Scientist: The target is a bacterial Rrf2 family transcriptional regulator: MSTVLKLSEAASIAFHAMLFVAENTDGPVSAKTIASALDVSEAHLAKVLQRLAGVGLLRSTRGPKGGFTLGKPAKKITLLDVYEAIEGALSSARCLFGTPICDRKQCIFGEILPEVSKRLREHMATKTLFQLAQ

The starting binder is a nanobody, numbered sequentially along its chain: QVQLVESGGGLVQPGRSLRLSCAASGYTISTGTMAWYRQAPGKQRELVASISARGQIYYADSVKGRFTISRDNGKNTVYLQMNSLKPEDTAVYYCNVILTRYWGQGTQVTVSS

Here is the predicted structure of the unmutated complex.
């Protein structure tokens, strides 16, 4: 089943990992803890956490009491920040196939794809982890 | 409409045991990660234990070896067996479905001599 928005398993894990860390502020949260909470393998999660830390959305600390904390305040982290850390820039979709396959000035599906994409982008750009970690 | 109802809290002496129950309705506990959190006065809420849909279990270091999380999918209920209780375990204990807004009302556990 295809979707109008490209959303990978890695992006889903990233959203939920970021939210979990935002909701558990009593010190650093280990990869093992996050993996158990999200019911995913540690190996798959580790790659996602590395990318999030690499862009500054998470902070990694070493040692037996180490783990992950938010790299900046939850009220400064948007869903779009997290999405783009994994998927790259979110752009308006103009064609159901991702790349235009017809040479028409107007899409046979009308304006539905750009309208949905715009609404989604606006939502993701305005919603913060702080608002969602309520 | 989802409800989580905790029970089993109380006042006990150090070294004693309590068993907390979290009965869920409107949510099938086998489909998600169920957790116990606790919050002592003046402290941040902390994750105590969790059990995932596939049976992955987590315990905080402070309770490992003393507390056991379990579930009965037939009764749609999650348990926390708390042995060798210490005064530091005094808190309100909450049942939660991880990454959702579904929280129980909390049950007070007080460990005092």
């Amino acid at each position: 089943m295809s979707t109008v928005l490209k959303l990978s398993e890695a992006a889903s894990i990233a959203f939920h990992a970021m939210l979990f860390v935002a909701e558990n502020t009593d010190g650093p949260v280990s990869a093992k803890t996050i993996a158990s909470a999200l019911d995913v393998s540690e190996a798959h999660l580790a790659k996602v956490l590395q990318r999030l830390a690499g862009v500054g959305l998470l902070r990694s600390t070493r040692g037996p009491k180490g783990g992950f904390t938010l790299g900046k305040p939850a009220k400064k982290i948007t869903l779009l920040d997290v999405y783009e850390a994994i998927e790259g820039a979110l752009s308006s979709a103009r064609c159901l196939f991702g790349t235009p396959i017809c040479d028409r000035k107007q899409c046979i599906f009308g304006e539905i794809l750009p309208e949905v994409s715009k609404r989604l982008r606006e939502h993701m750009a305005t919603k913060t982890l702080f608002q969602l970690a309520q | 409409q989802v409800q989580l109802v905790e029970s089993g809290g109380g006042l006990v002496q150090p070294g004693r045991s309590l068993r907390l129950s979290c009965a869920a309705s409107g949510y099938t506990i086998s489909t998600g990660t169920m957790a116990w959190y606790r919050q002592a006065p003046g402290k941040q809420r902390e994750l105590v234990a969790s059990i995932s849909a596939r049976g992955q279990i987590y315990y905080a270091d402070s309770v490992k070896g003393r507390f056991t999380i379990s579930r009965d999918n037939g009764k749609n209920t999650v348990y926390l067996q708390m042995n060798s209780l210490k005064p530091e375990d005094t808190a309100v204990y909450y049942c939660n479905v991880i990454l959702t807004r579904y929280w129980g009302q909390g049950t007070q556990v007080t460990v005092s001599s």

Every structure and outcome here is a computer prediction, with nothing measured in a lab.

Suppose the first mutant changes the binder's serine 52 to valine and leucine 99 to arginine. Ser52, in CDR2, hydrogen-bonds to the target's Asp39, while Leu99, in CDR3, rests against the target's His16, Leu19, Phe20 and Leu38. What happens to binding?

Colleague: Predicted binding drops sharply, and no reliable pose emerges. Valine lacks serine's hydroxyl, and arginine brings charge to a largely hydrophobic patch. Either could be responsible. The starting design remains the incumbent.

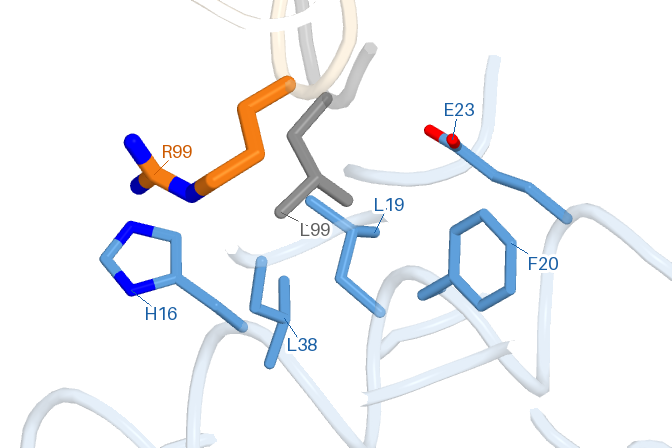
Leucine 99 to arginine, overlaid on the earlier pose, with the old side chain gray, the new one orange, and target residues including His16, Leu19 and Phe20 blue. The close-ups each come from a single predicted structure, whose polar contacts are dashed; the discussion ignores those that don't recur across predictions.

Scientist: With only leucine 99 to aspartate, at that same patch, does the binder become less sticky?

Colleague: Yes, far less sticky by prediction, with no dependable pose. A short, charged side chain would lose leucine's nonpolar contact and be costly to pull out of water.

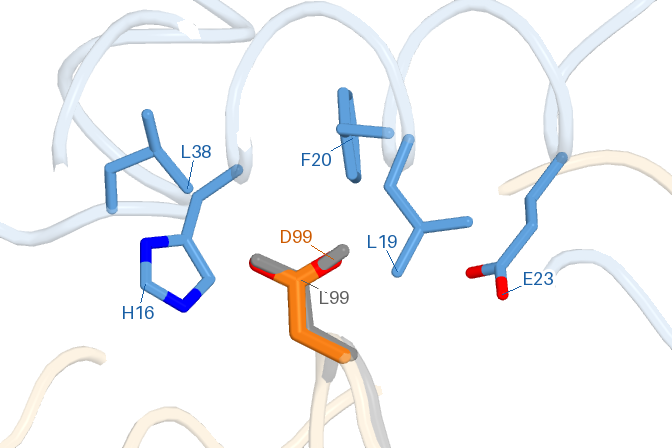
Leucine 99 to aspartate, overlaid on the earlier pose near the target's His16, Leu19 and Phe20.

Scientist: Would serine 52 to methionine, replacing a hydrogen-bond partner of the target's Asp39, hurt binding?

Colleague: Yes, it's predicted to hurt badly, and the model can't place the binder with confidence. Methionine offers the carboxylate no donor and may be too long to fit.

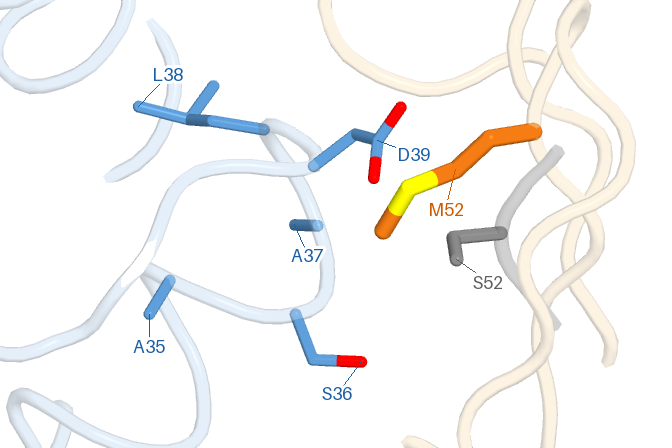
Serine 52 to methionine beside the target's Ala37, Leu38 and Asp39.

Scientist: What's the likely effect of glutamine 56 to leucine with arginine 101 to glycine? Gln56, in CDR2, hydrogen-bonds to the target's Asp39, while Arg101, in CDR3, has no consistent contact.

Colleague: A predicted gain in binding, so this mutant becomes the incumbent. Leu56 gives up the hydrogen bond and grazes the target's Ala35, Ser36 and Asp39, and Gly101 just brushes the target's Gln134. That bond appears dispensable, but these faint contacts don't explain the gain, and neither mutation can take sole credit.

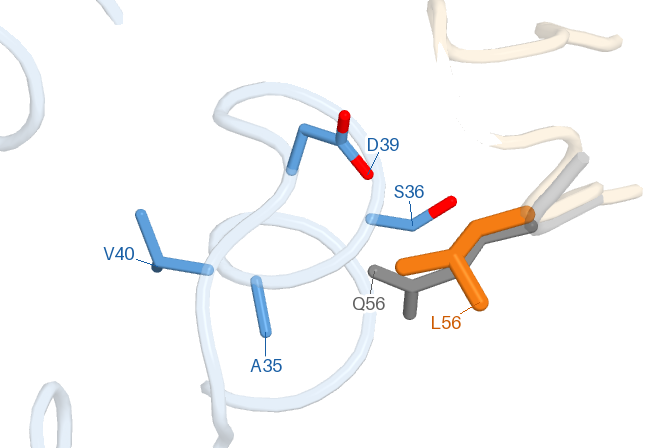
Glutamine 56 to leucine near the target's Ala35, Ser36 and Asp39.

Scientist: Say whether serine 50 to arginine with arginine 54 to serine hurts or helps. Both are in CDR2: Ser50 skims the target's Ser36, and Arg54 holds the target's Asp39 through a salt bridge and backbone hydrogen bonds.

Colleague: It hurts greatly in the prediction, leaving no trustworthy pose. Losing the salt bridge is a plausible cause, though a long, charged residue at 50 could also disrupt the fit.

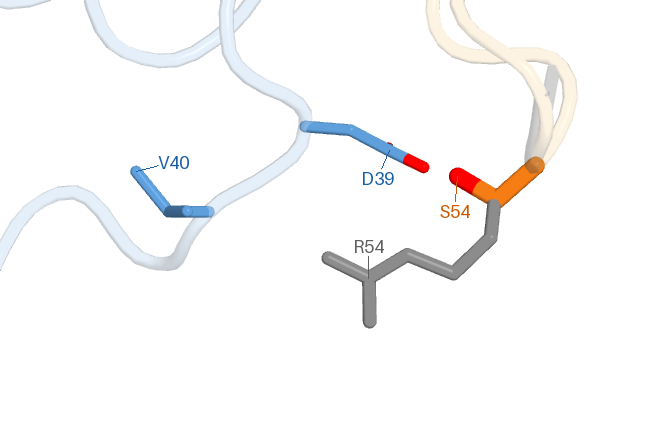
Arginine 54 to serine, overlaid on the earlier pose by the target's Asp39 and Val40.

Scientist: Suppose we introduce serine 52 to histidine, again at the hydrogen bond to the target's Asp39. What happens?

Colleague: Computed binding falls steeply, and the pose is uncertain. Histidine can donate a hydrogen bond, so polarity alone seems insufficient. The site probably needs serine's small size or geometry.

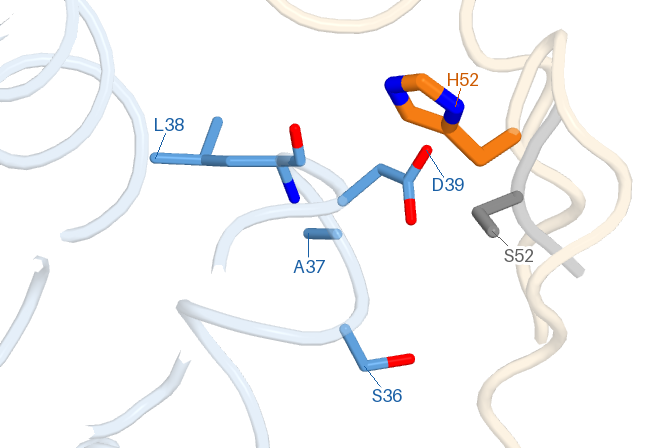
Serine 52 to histidine beside the target's Ser36, Ala37 and Asp39.

Scientist: Take serine 52 to arginine with leucine 99 to methionine. In the incumbent, Ser52 bonds to the target's Asp39 and Leu99 contacts the target's His16, Leu19 and Phe20. Is this mutant less sticky?

Colleague: Yes, it's expected to be much less sticky, with no convincing pose. Arginine complements aspartate's charge but may be too bulky here. Methionine keeps 99 hydrophobic, and we can't judge it separately from this pair.

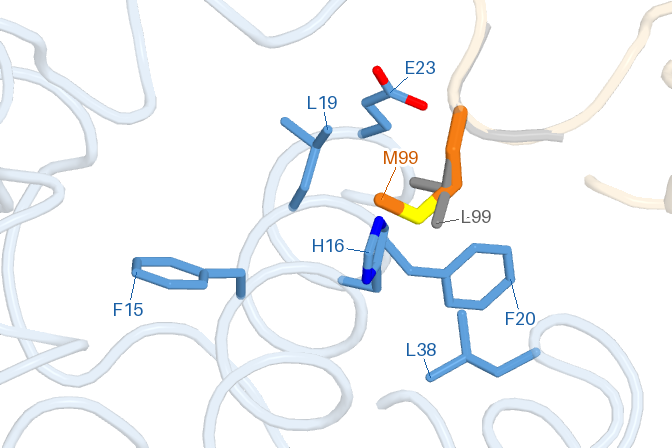
Leucine 99 to methionine, overlaid on the earlier pose near the target's His16, Leu19 and Phe20.

Scientist: Would leucine 56 to threonine with glycine 101 back to arginine hurt? Leu56 lightly touches the target's Ala35, Ser36 and Asp39, and Gly101 its Gln134.

Colleague: Yes, it's predicted to hurt. Thr56 grazes only Ser36 and Asp39, and Arg101 again finds no stable partner. Such small contact changes don't reveal which mutation matters. Leu56 and Gly101 stay.

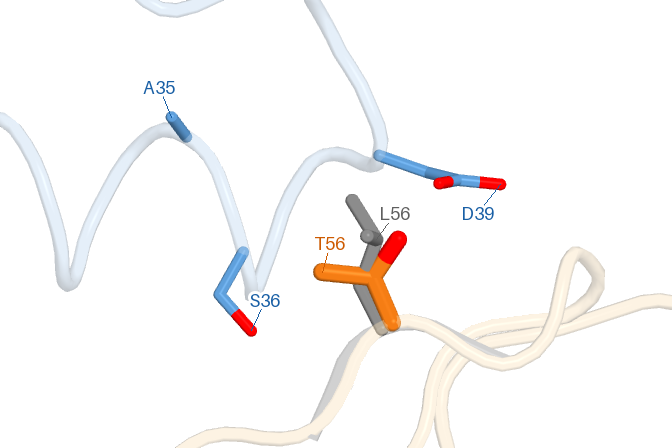
Leucine 56 to threonine near the target's Ala35, Ser36 and Asp39.

Scientist: What's the likely effect of serine 50 to leucine, where serine only just reaches the target's Ser36?

Colleague: Binding is predicted to improve. Leu50 settles against the target's Ser36 and Ala37, probably filling space that serine left empty. Alanine's methyl group is a natural partner for a nonpolar side chain. This mutant is the new incumbent.

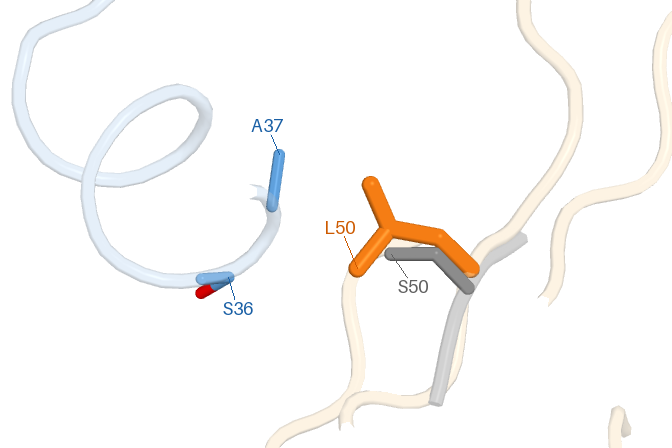
Serine 50 to leucine beside the target's Ser36 and Ala37.

Scientist: Say whether isoleucine 98 to leucine hurts or helps. Ile98, in CDR3, lies against the target's Phe20.

Colleague: It hurts considerably, according to the model. Leu98 still meets Phe20 and also touches the target's Ala37, so the contacts don't account for the loss. Perhaps isoleucine's branching close to the backbone helps shape the loop.

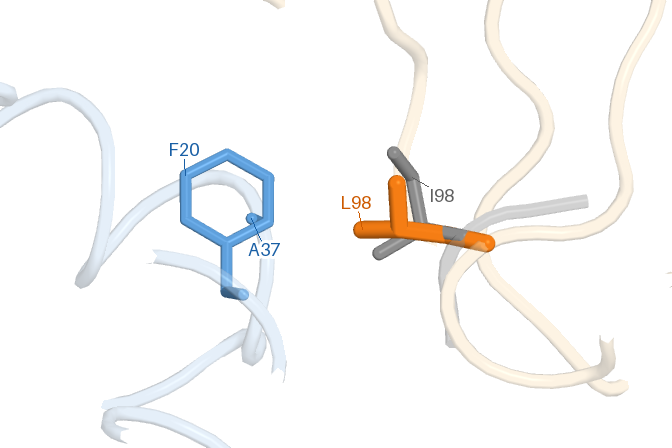
Isoleucine 98 to leucine beside the target's Phe20 and Ala37.

Scientist: And if we introduce isoleucine 98 to lysine at that same Phe20 contact, what happens?

Colleague: Predicted binding decreases severely, and no clear pose is found. Lysine is charged and flexible, probably a poor substitute on this surface. Since leucine also fares badly, shape seems to matter as well as hydrophobicity.

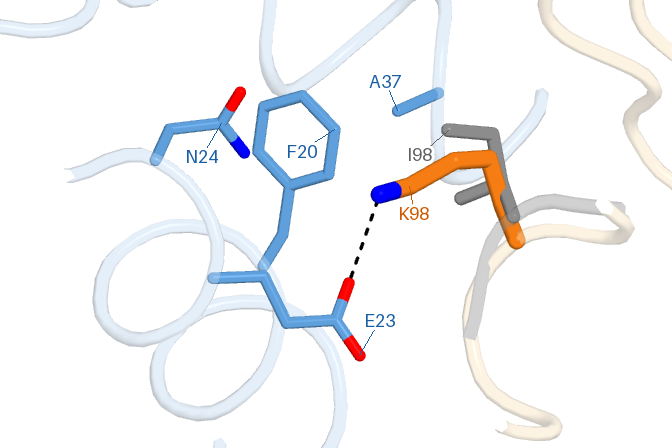
Isoleucine 98 to lysine near the target's Phe20, Glu23, Asn24 and Ala37.

Scientist: With leucine 50 back to serine and leucine 56 to threonine, does the binder become less sticky? Both leucines now press on the target's Ser36, and Leu50 also on its Ala37.

Colleague: Yes, much less sticky in the model. Thr56 keeps its contact with Ser36, but Ser50 hardly reaches that residue and loses Ala37. This fits the earlier gain from Leu50 alone, although threonine may contribute to the loss.

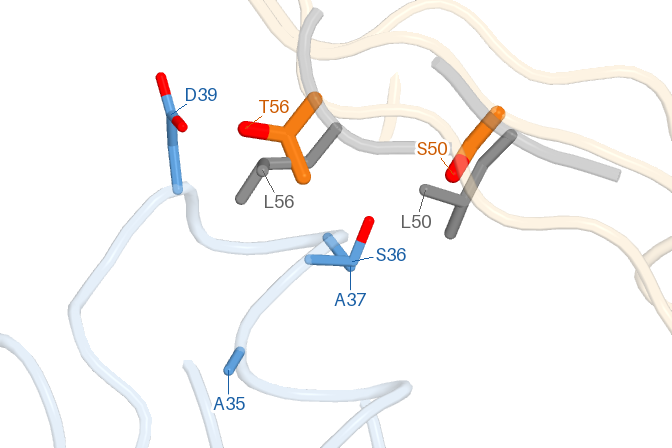
Leucine 50 to serine and leucine 56 to threonine near the target's Ser36, Ala37 and Asp39.

Scientist: Would serine 52 to arginine with tyrosine 58 to tryptophan hurt? Ser52 bonds to the target's Asp39, and Tyr58, in CDR2, leans on the target's Thr33.

Colleague: Yes, it's predicted to hurt a great deal, with no credible pose. Every replacement of Ser52 so far accompanies a large loss, so I suspect the arginine. Tryptophan's own effect is unknown.

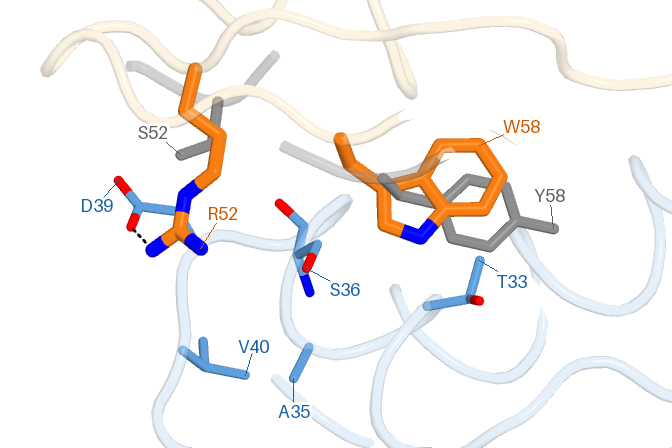
Serine 52 to arginine and tyrosine 58 to tryptophan near the target's Thr33, Ser36 and Asp39.

Scientist: What's the likely effect of leucine 99 to arginine by itself, facing the target's His16, Leu19 and Phe20?

Colleague: A large loss in binding is expected, and the binder's placement becomes unreliable. Either sign of charge has now fared badly alone at 99, suggesting that this patch needs a nonpolar partner.

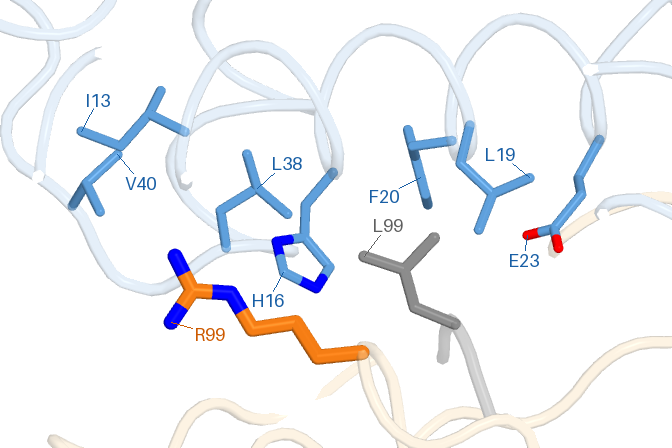
Leucine 99 to arginine near the target's His16, Leu19, Phe20 and Glu23.

Scientist: Say whether leucine 56 to histidine, at its contact with the target's Ser36, hurts or helps.

Colleague: Neither, as predicted binding is about the same. His56 lies against Ser36 much as leucine does, so this position doesn't seem to require a purely hydrophobic side chain. The incumbent keeps Leu56.

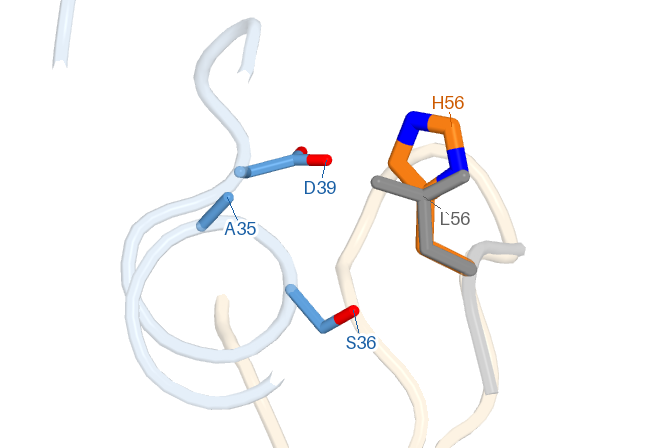
Leucine 56 to histidine near the target's Ala35, Ser36 and Asp39.

Scientist: Suppose we introduce tyrosine 58 to aspartate, replacing the ring that rests on the target's Thr33. What happens?

Colleague: Computed binding increases. Asp58 stays against Thr33, now hydrogen-bonds to it, and forms a salt bridge with the target's Lys32. A carboxylate apparently suits this polar, positively charged spot better than an aromatic ring. This becomes the incumbent.

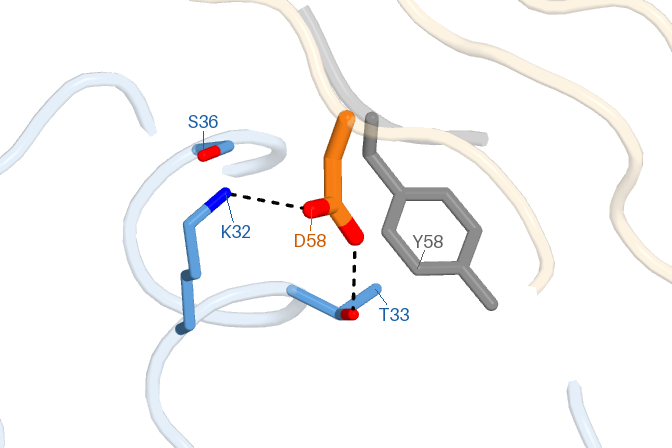
Tyrosine 58 to aspartate beside the target's Lys32, Thr33 and Ser36.

Scientist: With serine 52 to phenylalanine, at the hydrogen bond to the target's Asp39, does the binder become less sticky?

Colleague: Yes, far less sticky by prediction, and no pose is well supported. The ring can't replace serine's hydrogen bond and probably crowds the site, as methionine and histidine may do.

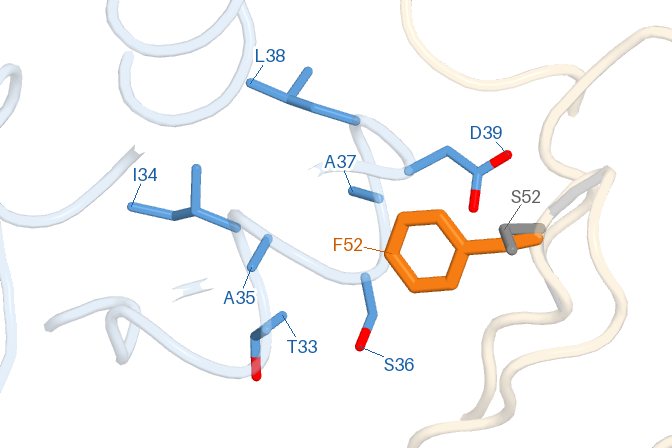
Serine 52 to phenylalanine, overlaid on the earlier pose near the target's Ser36, Ala37 and Asp39.

Scientist: Which design comes out best overall?

Colleague: The one carrying serine 50 to leucine, glutamine 56 to leucine, tyrosine 58 to aspartate and arginine 101 to glycine. It is predicted to bind far better than the start, with a confidently modelled interface.

Its sequence is: QVQLVESGGGLVQPGRSLRLSCAASGYTISTGTMAWYRQAPGKQRELVALISARGLIDYADSVKGRFTISRDNGKNTVYLQMNSLKPEDTAVYYCNVILTGYWGQGTQVTVSS

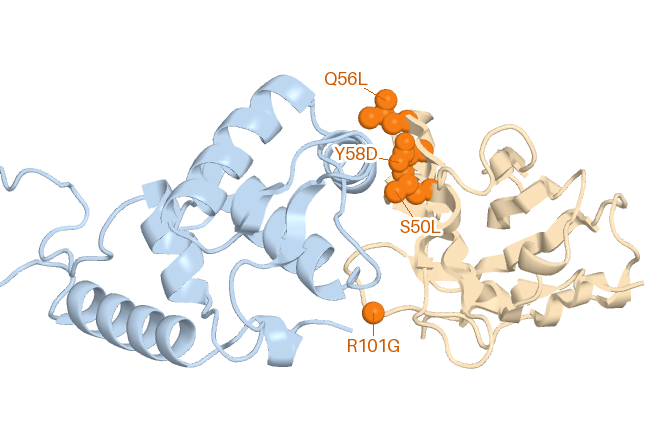
The final complex, with the target pale blue, the binder pale orange and the mutated side chains as orange spheres.

Scientist: What does this target want from a binder?

Colleague: The predictions favor hydrophobic CDR3 side chains on the target's His16, Leu19 and Phe20, specifically Leu99 and Ile98. In CDR2, they favor small, hydrogen-bonding Ser52 at the target's Asp39, nonpolar Leu50 over its Ser36 and Ala37, and acidic Asp58 facing its Lys32 and Thr33. Arg54's salt bridge to Asp39 looks worth keeping, though it is never changed alone. Position 56 accepts leucine or histidine, and Gly101's separate contribution is unresolved.

Some contacts go untested. The binder's Thr33, Tyr37 and Gln44 hydrogen-bond to the target's Ala37 backbone, Asn24 and Asp26 backbone respectively, and the binder's Glu46 still sits near the like charge of Asp26.

The predictions argue against anything bulkier than serine at 52, either charge at 99, and replacing isoleucine at 98, even with a residue as similar as leucine.